The target was an ABC transporter domain-containing protein from the Terrabacteria group, possibly a single domain of it: MIEVANLTTAYKKKKVLDDVSIMIDKEEKCALIGRNGAGKSTFIHSLLNLLPITNGKILINGIDHKRNEWKKHVAYLPEKFQLYPHLTGEENLRFFASLNTSKIDEKRIEEILKLVHLWEARNVKSKQYSKGMLQRLGLGIMLYYDAKILILDEPTSGLDPMGRADILSILRSLHDKTILLSSHHLDEVKQLCTHIAYLENGKITKYSIAEFESIFMGEGKR

The starting binder was a 63-residue minibinder with three helices: SDEEILKFFKENSIMINMAVNDEKESKIAKKLMKAVIEGAYEILTKEDIKELIKLFKKAMKKD

Predicted starting complex, target first:
Amino acid sequence: MIEVANLTTAYKKKKVLDDVSIMIDKEEKCALIGRNGAGKSTFIHSLLNLLPITNGKILINGIDHKRNEWKKHVAYLPEKFQLYPHLTGEENLRFFASLNTSKIDEKRIEEILKLVHLWEARNVKSKQYSKGMLQRLGLGIMLYYDAKILILDEPTSGLDPMGRADILSILRSLHDKTILLSSHHLDEVKQLCTHIAYLENGKITKYSIAEFESIFMGEGKR
Amino acid sequence: SDEEILKFFKENSIMINMAVNDEKESKIAKKLMKAVIEGAYEILTKEDIKELIKLFKKAMKKD
Repeated sequence: MIEVANLTTAYKKKKVLDDVSIMIDKEEKCALIGRNGAGKSTFIHSLLNLLPITNGKILINGIDHKRNEWKKHVAYLPEKFQLYPHLTGEENLRFFASLNTSKIDEKRIEEILKLVHLWEARNVKSKQYSKGMLQRLGLGIMLYYDAKILILDEPTSGLDPMGRADILSILRSLHDKTILLSSHHLDEVKQLCTHIAYLENGKITKYSIAEFESIFMGEGKR
Repeated sequence: SDEEILKFFKENSIMINMAVNDEKESKIAKKLMKAVIEGAYEILTKEDIKELIKLFKKAMKKD
């Protein structure tokens, strides 16, 4: 569960979020929707204590975001990341797993690689991976940590339609997870999420999918 | 090389910060991440850089 009360934050002296209050419930799948540059990444980075906030309070699984204890409950997939190109897919996964624990769970490595459809390509160097394969490997790395809260920044960005469908299919297969993902593609959001956090003019308003469609699609073109 | 290792860490600073679980390694990973996000690289000491390179090499050898 993610609780945000009266969040105000600035980026480079410009107010980006202004008095935002929102709750994401346990096992809820919520999409953060807004235009590029509207502040979606600023919101996510504020939640993760990657950017300082000007005012407000953030609780992740009941824990103040300024403490470190919430990190074990959260896995994060950033929009941009790089893998070590001279390592295979499996070797990259093992590298990030070893950062988290001294003892790698071999069965879990196999399960993750199968889940993200990279088992057959596990011995191929990641420099030879397509963008879709790299994205699925990043998703696998995030999933290895077995966190209850998943935060994803534009997880389908830059992928062709098949690559986007693959990412969405994997995310839909996850059970007992709280998911917050940013996107600007409503059609993708509807396939996965139950709620929309709509970011506009520094404010975030939460809707069910049905409410959002009724307000923004049933009234025509605004 | 050490320069390639540092470049990799800078490009993945957020994922590395989220991955590390050890208290000492978490402090160094957080310093790197803040330096990258804020452009405040003076936060990183030579000792911090040595610890980051050590972390990478240790992780590479856990096969």

The site was largely hydrophobic, built around target F81, L83, Y84, F95, F96 and L99 and extending to L50, K71 and Y76. Binder helix 1 made most of the contacts, helix 3 covered the area around target F95, and helix 2 touched target L50. All structures were modeled, and each statement about binding is a prediction drawn from the modeled interface, not a measurement. Each mutant was made from the running best and compared with it.

F56Q, in helix 3, was predicted to destabilize the complex severely. Binder F56 had rested against target Y84 and F95, and with glutamine the binder could not be placed reliably. A polar amide was probably a poor substitute for a ring between these aromatic partners.

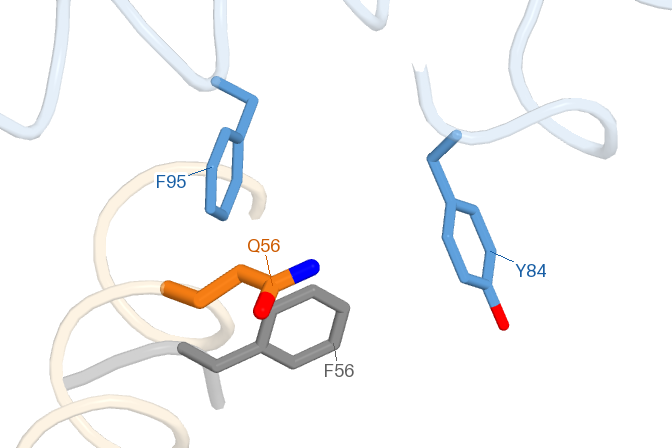
F56Q laid onto the earlier design's pose, with the old side chain in gray, the new one in orange, and target Y84 and F95 in blue. Here and below, any dashes link polar atoms that lie close in one sampled model; a bond that most other predictions lack is treated as absent in the text.

N17W, in helix 1, raised computed binding. The asparagine had offered only a backbone hydrogen bond to target K71. Tryptophan kept that bond and also packed against target L50 and K71, plausibly burying nonpolar surface that the small amide had left open. Binder N12 and M15 gained contacts with target L83, as did binder I16 with target F96. This mutant became the running best.

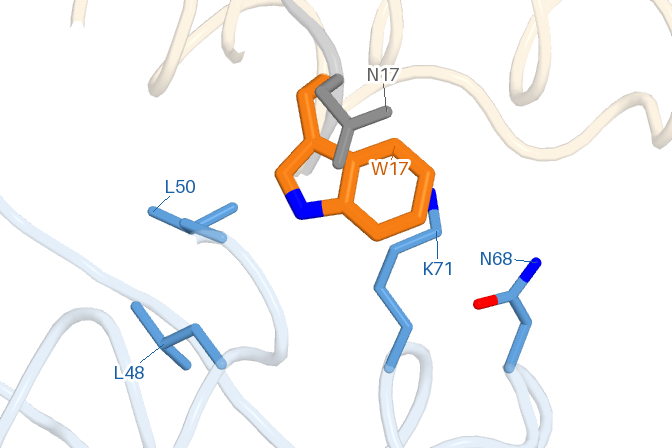
N17W with target L48, L50, N68 and K71.

W17F left computed binding about where it was. Phenylalanine reproduced the packing on target L50 and K71 and the backbone hydrogen bond, suggesting that a single ring could cover this patch adequately. The running best kept W17.

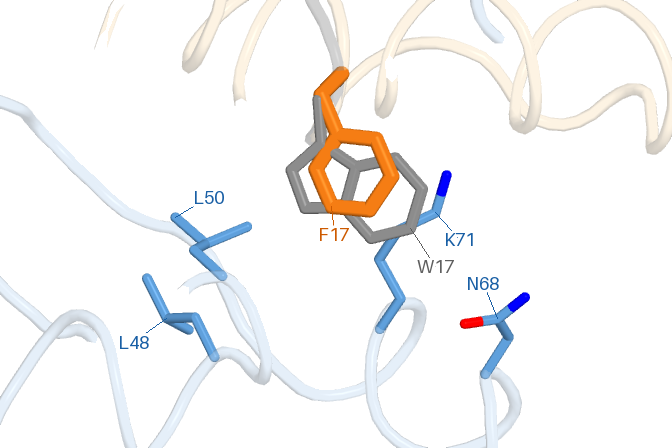
W17F with target L48, L50, N68 and K71.

A59L, in helix 3, was predicted to weaken binding. Alanine had sat against target F95, with a backbone hydrogen bond to S98. Leucine touched target F95, S98 and L99, but the hydrogen bond disappeared and binder L55 lost its contact with L99. The larger side chain may have crowded a place where the helix lay close to the target.

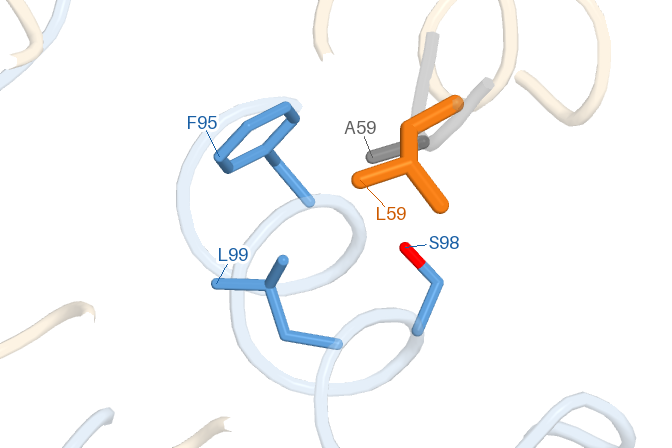
A59L with target F95, S98 and L99.

With I16F, in helix 1, computed binding went down. Isoleucine had contacted target F96 and L99, whereas phenylalanine reached only L99. Binder M60 also came away from target F95, so the ring may have fitted poorly enough to disturb helix 3.

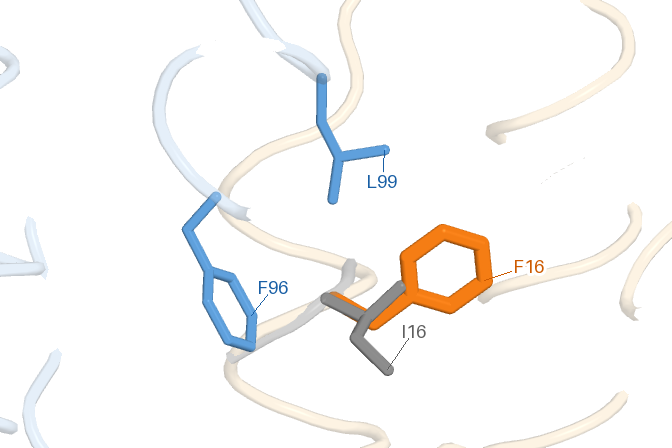
I16F with target F96 and L99.

F56L was predicted to weaken binding greatly. The packing of binder F56 on target Y84 and F95 again gave way to a complex with no dependable arrangement. Since leucine fared as badly as glutamine, hydrophobicity alone seemed insufficient, and the size or flat shape of the ring probably mattered.

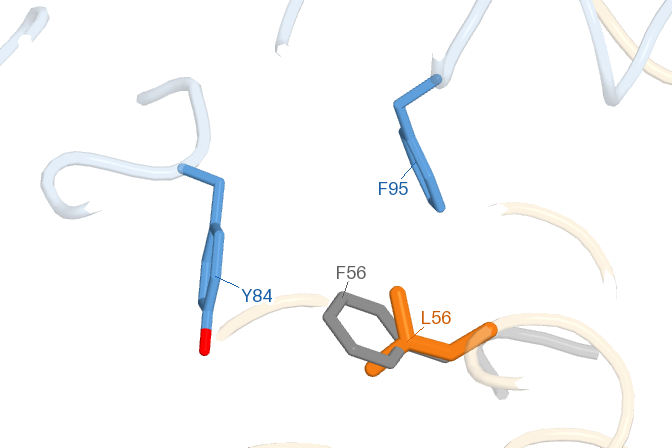
F56L with target Y84 and F95.

D63L, at the binder's C terminus, was predicted to stabilize the complex. Aspartate had made no lasting contact, while leucine lay against target L87, E91, R94 and F95. It likely extended the hydrophobic interface onto the aliphatic parts of the charged side chains, and removing a negative charge near E91 may also have helped. The swap was carried forward, although binder A59 lost its hydrogen bond to target S98.

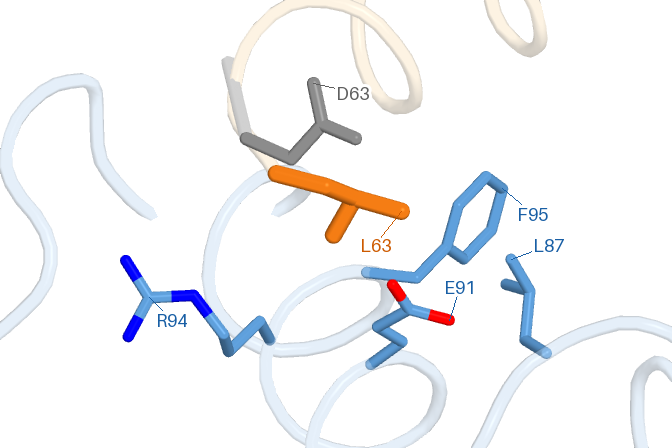
D63L with target L87, E91, R94 and F95.

N12R, in helix 1, lowered computed binding. Asparagine had hydrogen-bonded to the backbone of target Q82 and L83. Arginine packed against both but kept only the bond to L83, and binder F8 and E11 lost target contacts. The long side chain probably disrupted the close fit along this target loop.

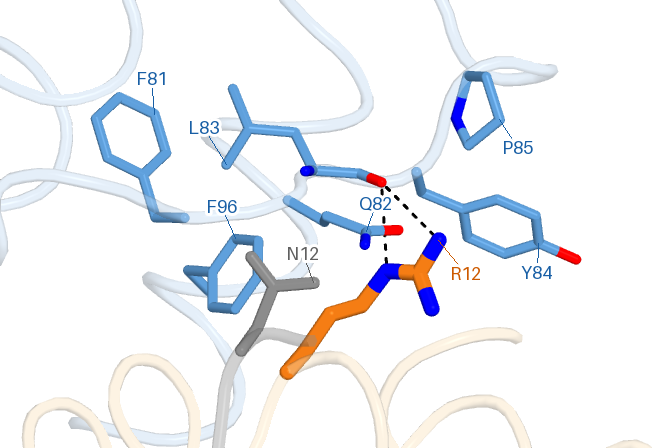
N12R with target F81, Q82, L83, Y84, P85 and F96.

K62W, at the end of helix 3, was predicted to destabilize the complex. Lysine had touched only target S98, and tryptophan added S102, K103 and I104. The contacts did not explain the decline, but they showed that a wider footprint need not improve a design.

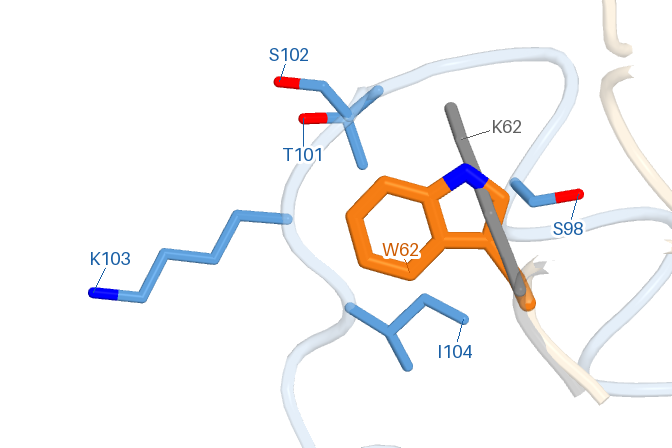
K62W with target S98, T101, S102, K103 and I104.

K62M made little difference to computed binding. Methionine retained the contact with target S98 and added S102 and I104. Taken with the tryptophan mutant, this suggested that hydrophobic contact along this target loop offered little benefit. K62 stayed.

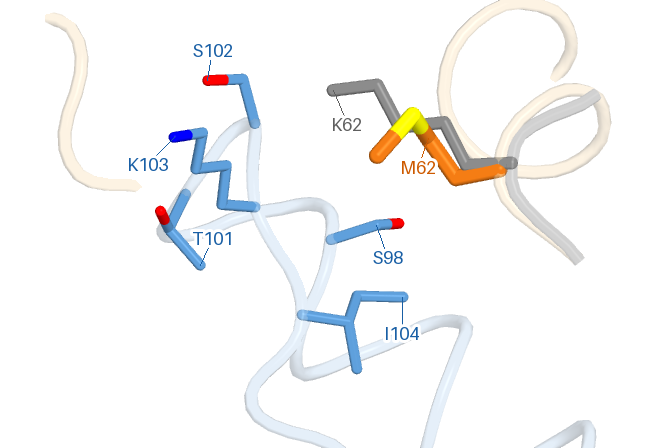
K62M with target S98, T101, S102, K103 and I104.

E11T, in helix 1, was predicted to weaken binding. Both residues packed against target Q82, but binder N12 and M15 lost their contacts with target L83, and binder V20 left target L99. Threonine is branched at its β carbon and suits helices less well than glutamate, so it may have acted by shifting its neighbors.

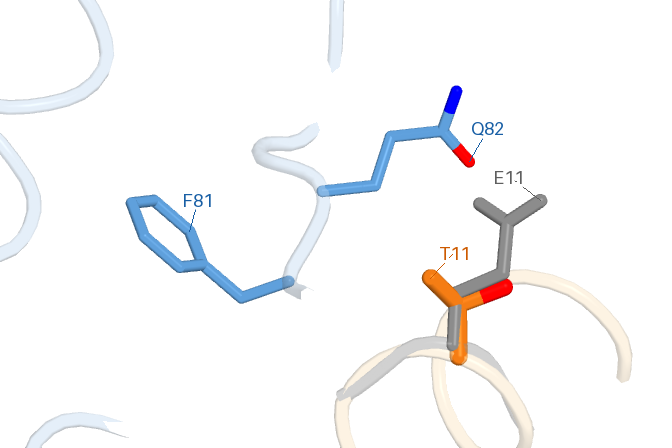
E11T with target F81 and Q82.

With N12Q, computed binding fell. Glutamine preserved the hydrogen bond to the backbone of target Q82 but not that to L83. As with arginine, binder F8 lost contact with target L83 and F96. Even one extra methylene appeared to spoil the spacing that asparagine provided.

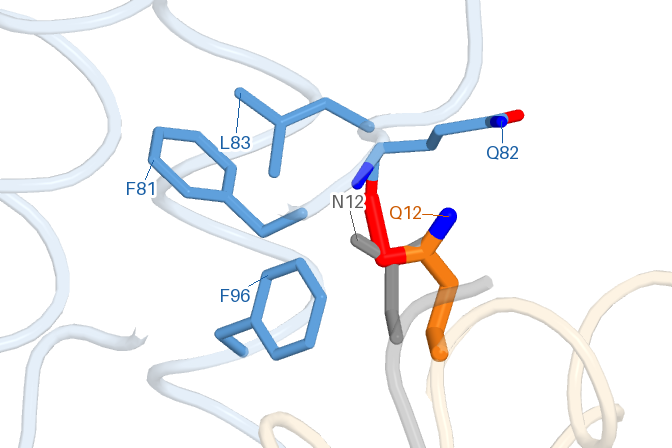
N12Q with target F81, Q82, L83 and F96.

A19F, at the end of helix 1, was predicted to leave binding essentially unchanged. Phenylalanine kept alanine's contacts with target L99, Y145 and N100 and also reached F96 and I141. However, binder I16 lost target F96, and binder N12 and M15 lost target L83, so gains and losses may have canceled. A19 was retained.

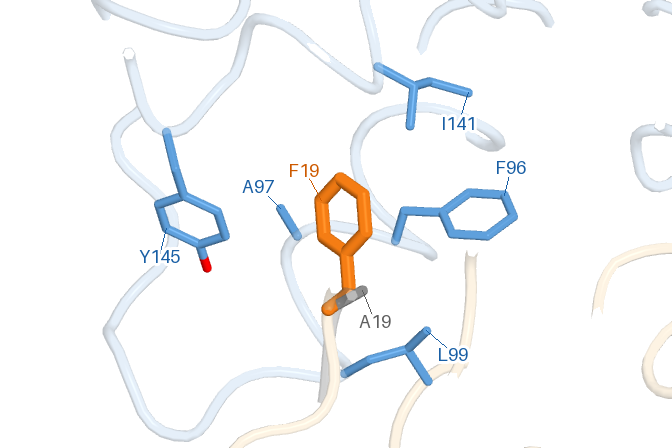
A19F with target F96, A97, L99, I141 and Y145.

M15I, in helix 1, reduced computed binding. Methionine had reached among target P78, F81, L83, F96 and I141, and isoleucine no longer touched L83 or I141. This pocket appeared to suit a long, flexible side chain better than a shorter, branched one.

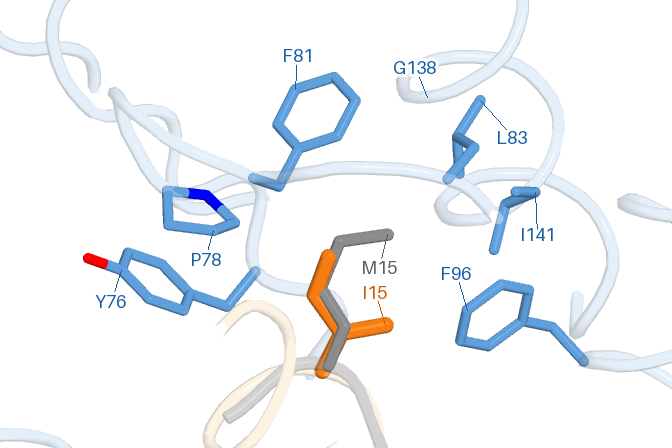
M15I with target Y76, P78, F81, L83, F96, G138 and I141.

F8V, in helix 1, sent computed binding sharply down. The ring had contacted target L83, Y84, F95 and F96, of which valine reached only Y84. Binder N12, M15 and I16 lost contacts as well, consistent with F8 filling this aromatic cluster and helping to seat the rest of the helix.

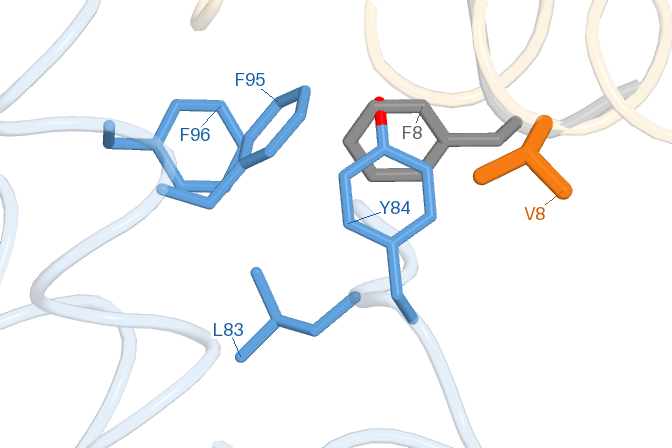
F8V with target L83, Y84, F95 and F96.

W17A was predicted to destabilize the complex. In the running best, tryptophan lay against target L50, W70 and K71, while alanine kept only the backbone hydrogen bond to K71. All four residues examined here made that bond, so the advantage of tryptophan and phenylalanine most likely came from ring packing.

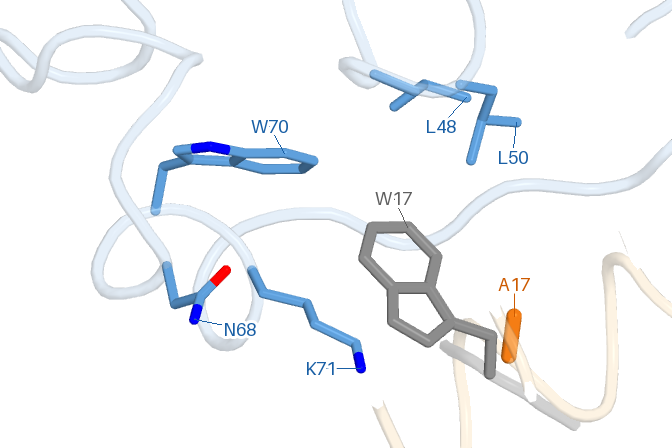
W17A with target L48, L50, N68, W70 and K71.

I37R, in helix 2, was predicted to strengthen binding. Isoleucine had packed against target L50, whereas arginine only grazed L50 and L51, so its own contacts did not explain the gain. Elsewhere, binder N21 and K62 formed hydrogen bonds to the backbone of target N100 and S102, respectively. Binder I14 moved from target L50 to P78, while binder M15 and I16 gave up some packing. A small repositioning of the binder may have been responsible. This mutant became the running best.

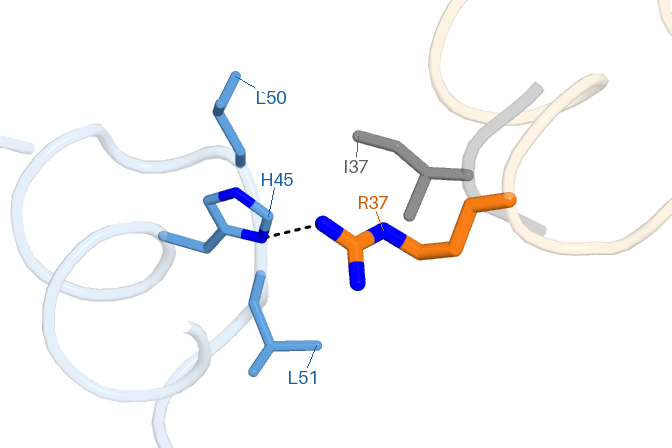
I37R with target H45, L50 and L51.

I16Y caused a large drop in computed binding. Isoleucine had packed against target F96, but tyrosine scarcely met F96 or L99, and binder A19, N21 and K62 lost target contacts. As with phenylalanine, a ring seemed to fit poorly, and the hydroxyl may have added a cost in these nonpolar surroundings.

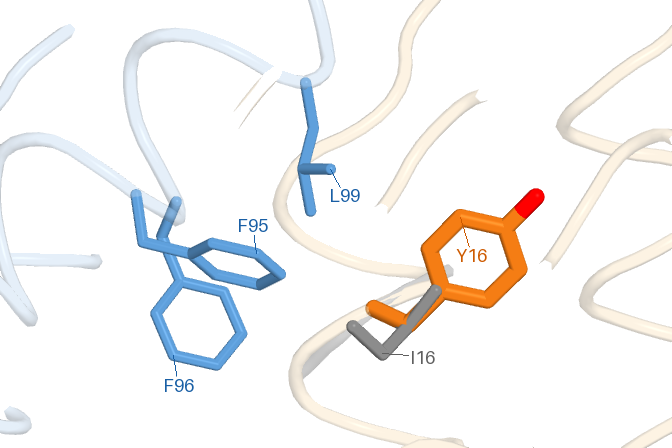
I16Y with target F95, F96 and L99.

The best design overall carried N17W+I37R+D63L and was predicted to bind far more strongly than the start, with a confidently modeled interface: SDEEILKFFKENSIMIWMAVNDEKESKIAKKLMKAVREGAYEILTKEDIKELIKLFKKAMKKL

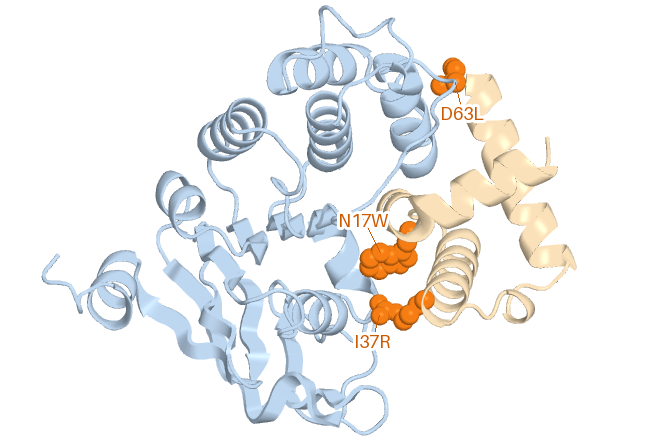
The final complex, with the target in pale blue, the binder in pale orange, and the side chains that differ from the start as orange spheres.

For this target, the predictions favored phenylalanines at binder positions 8 and 56, set against the aromatic patch around target Y84 and F95. Along helix 1 they favored a short asparagine at 12 to bond with the backbone of target Q82 and L83, a long methionine at 15 to reach target I141, isoleucine at 16, and glutamate over threonine at 11. The interface benefited from an aromatic ring at 17, against target L50 and K71, and from leucine at 63, beside target L87 and F95. Arginine was preferred to isoleucine at 37, for reasons that remained unclear. Added hydrophobic bulk at 19 or 62 brought no predicted gain. The changes to avoid were loss of the ring at 8, 17 or 56, longer side chains at 12, isoleucine at 15, aromatic residues at 16, leucine in place of the small alanine at 59, and tryptophan at 62.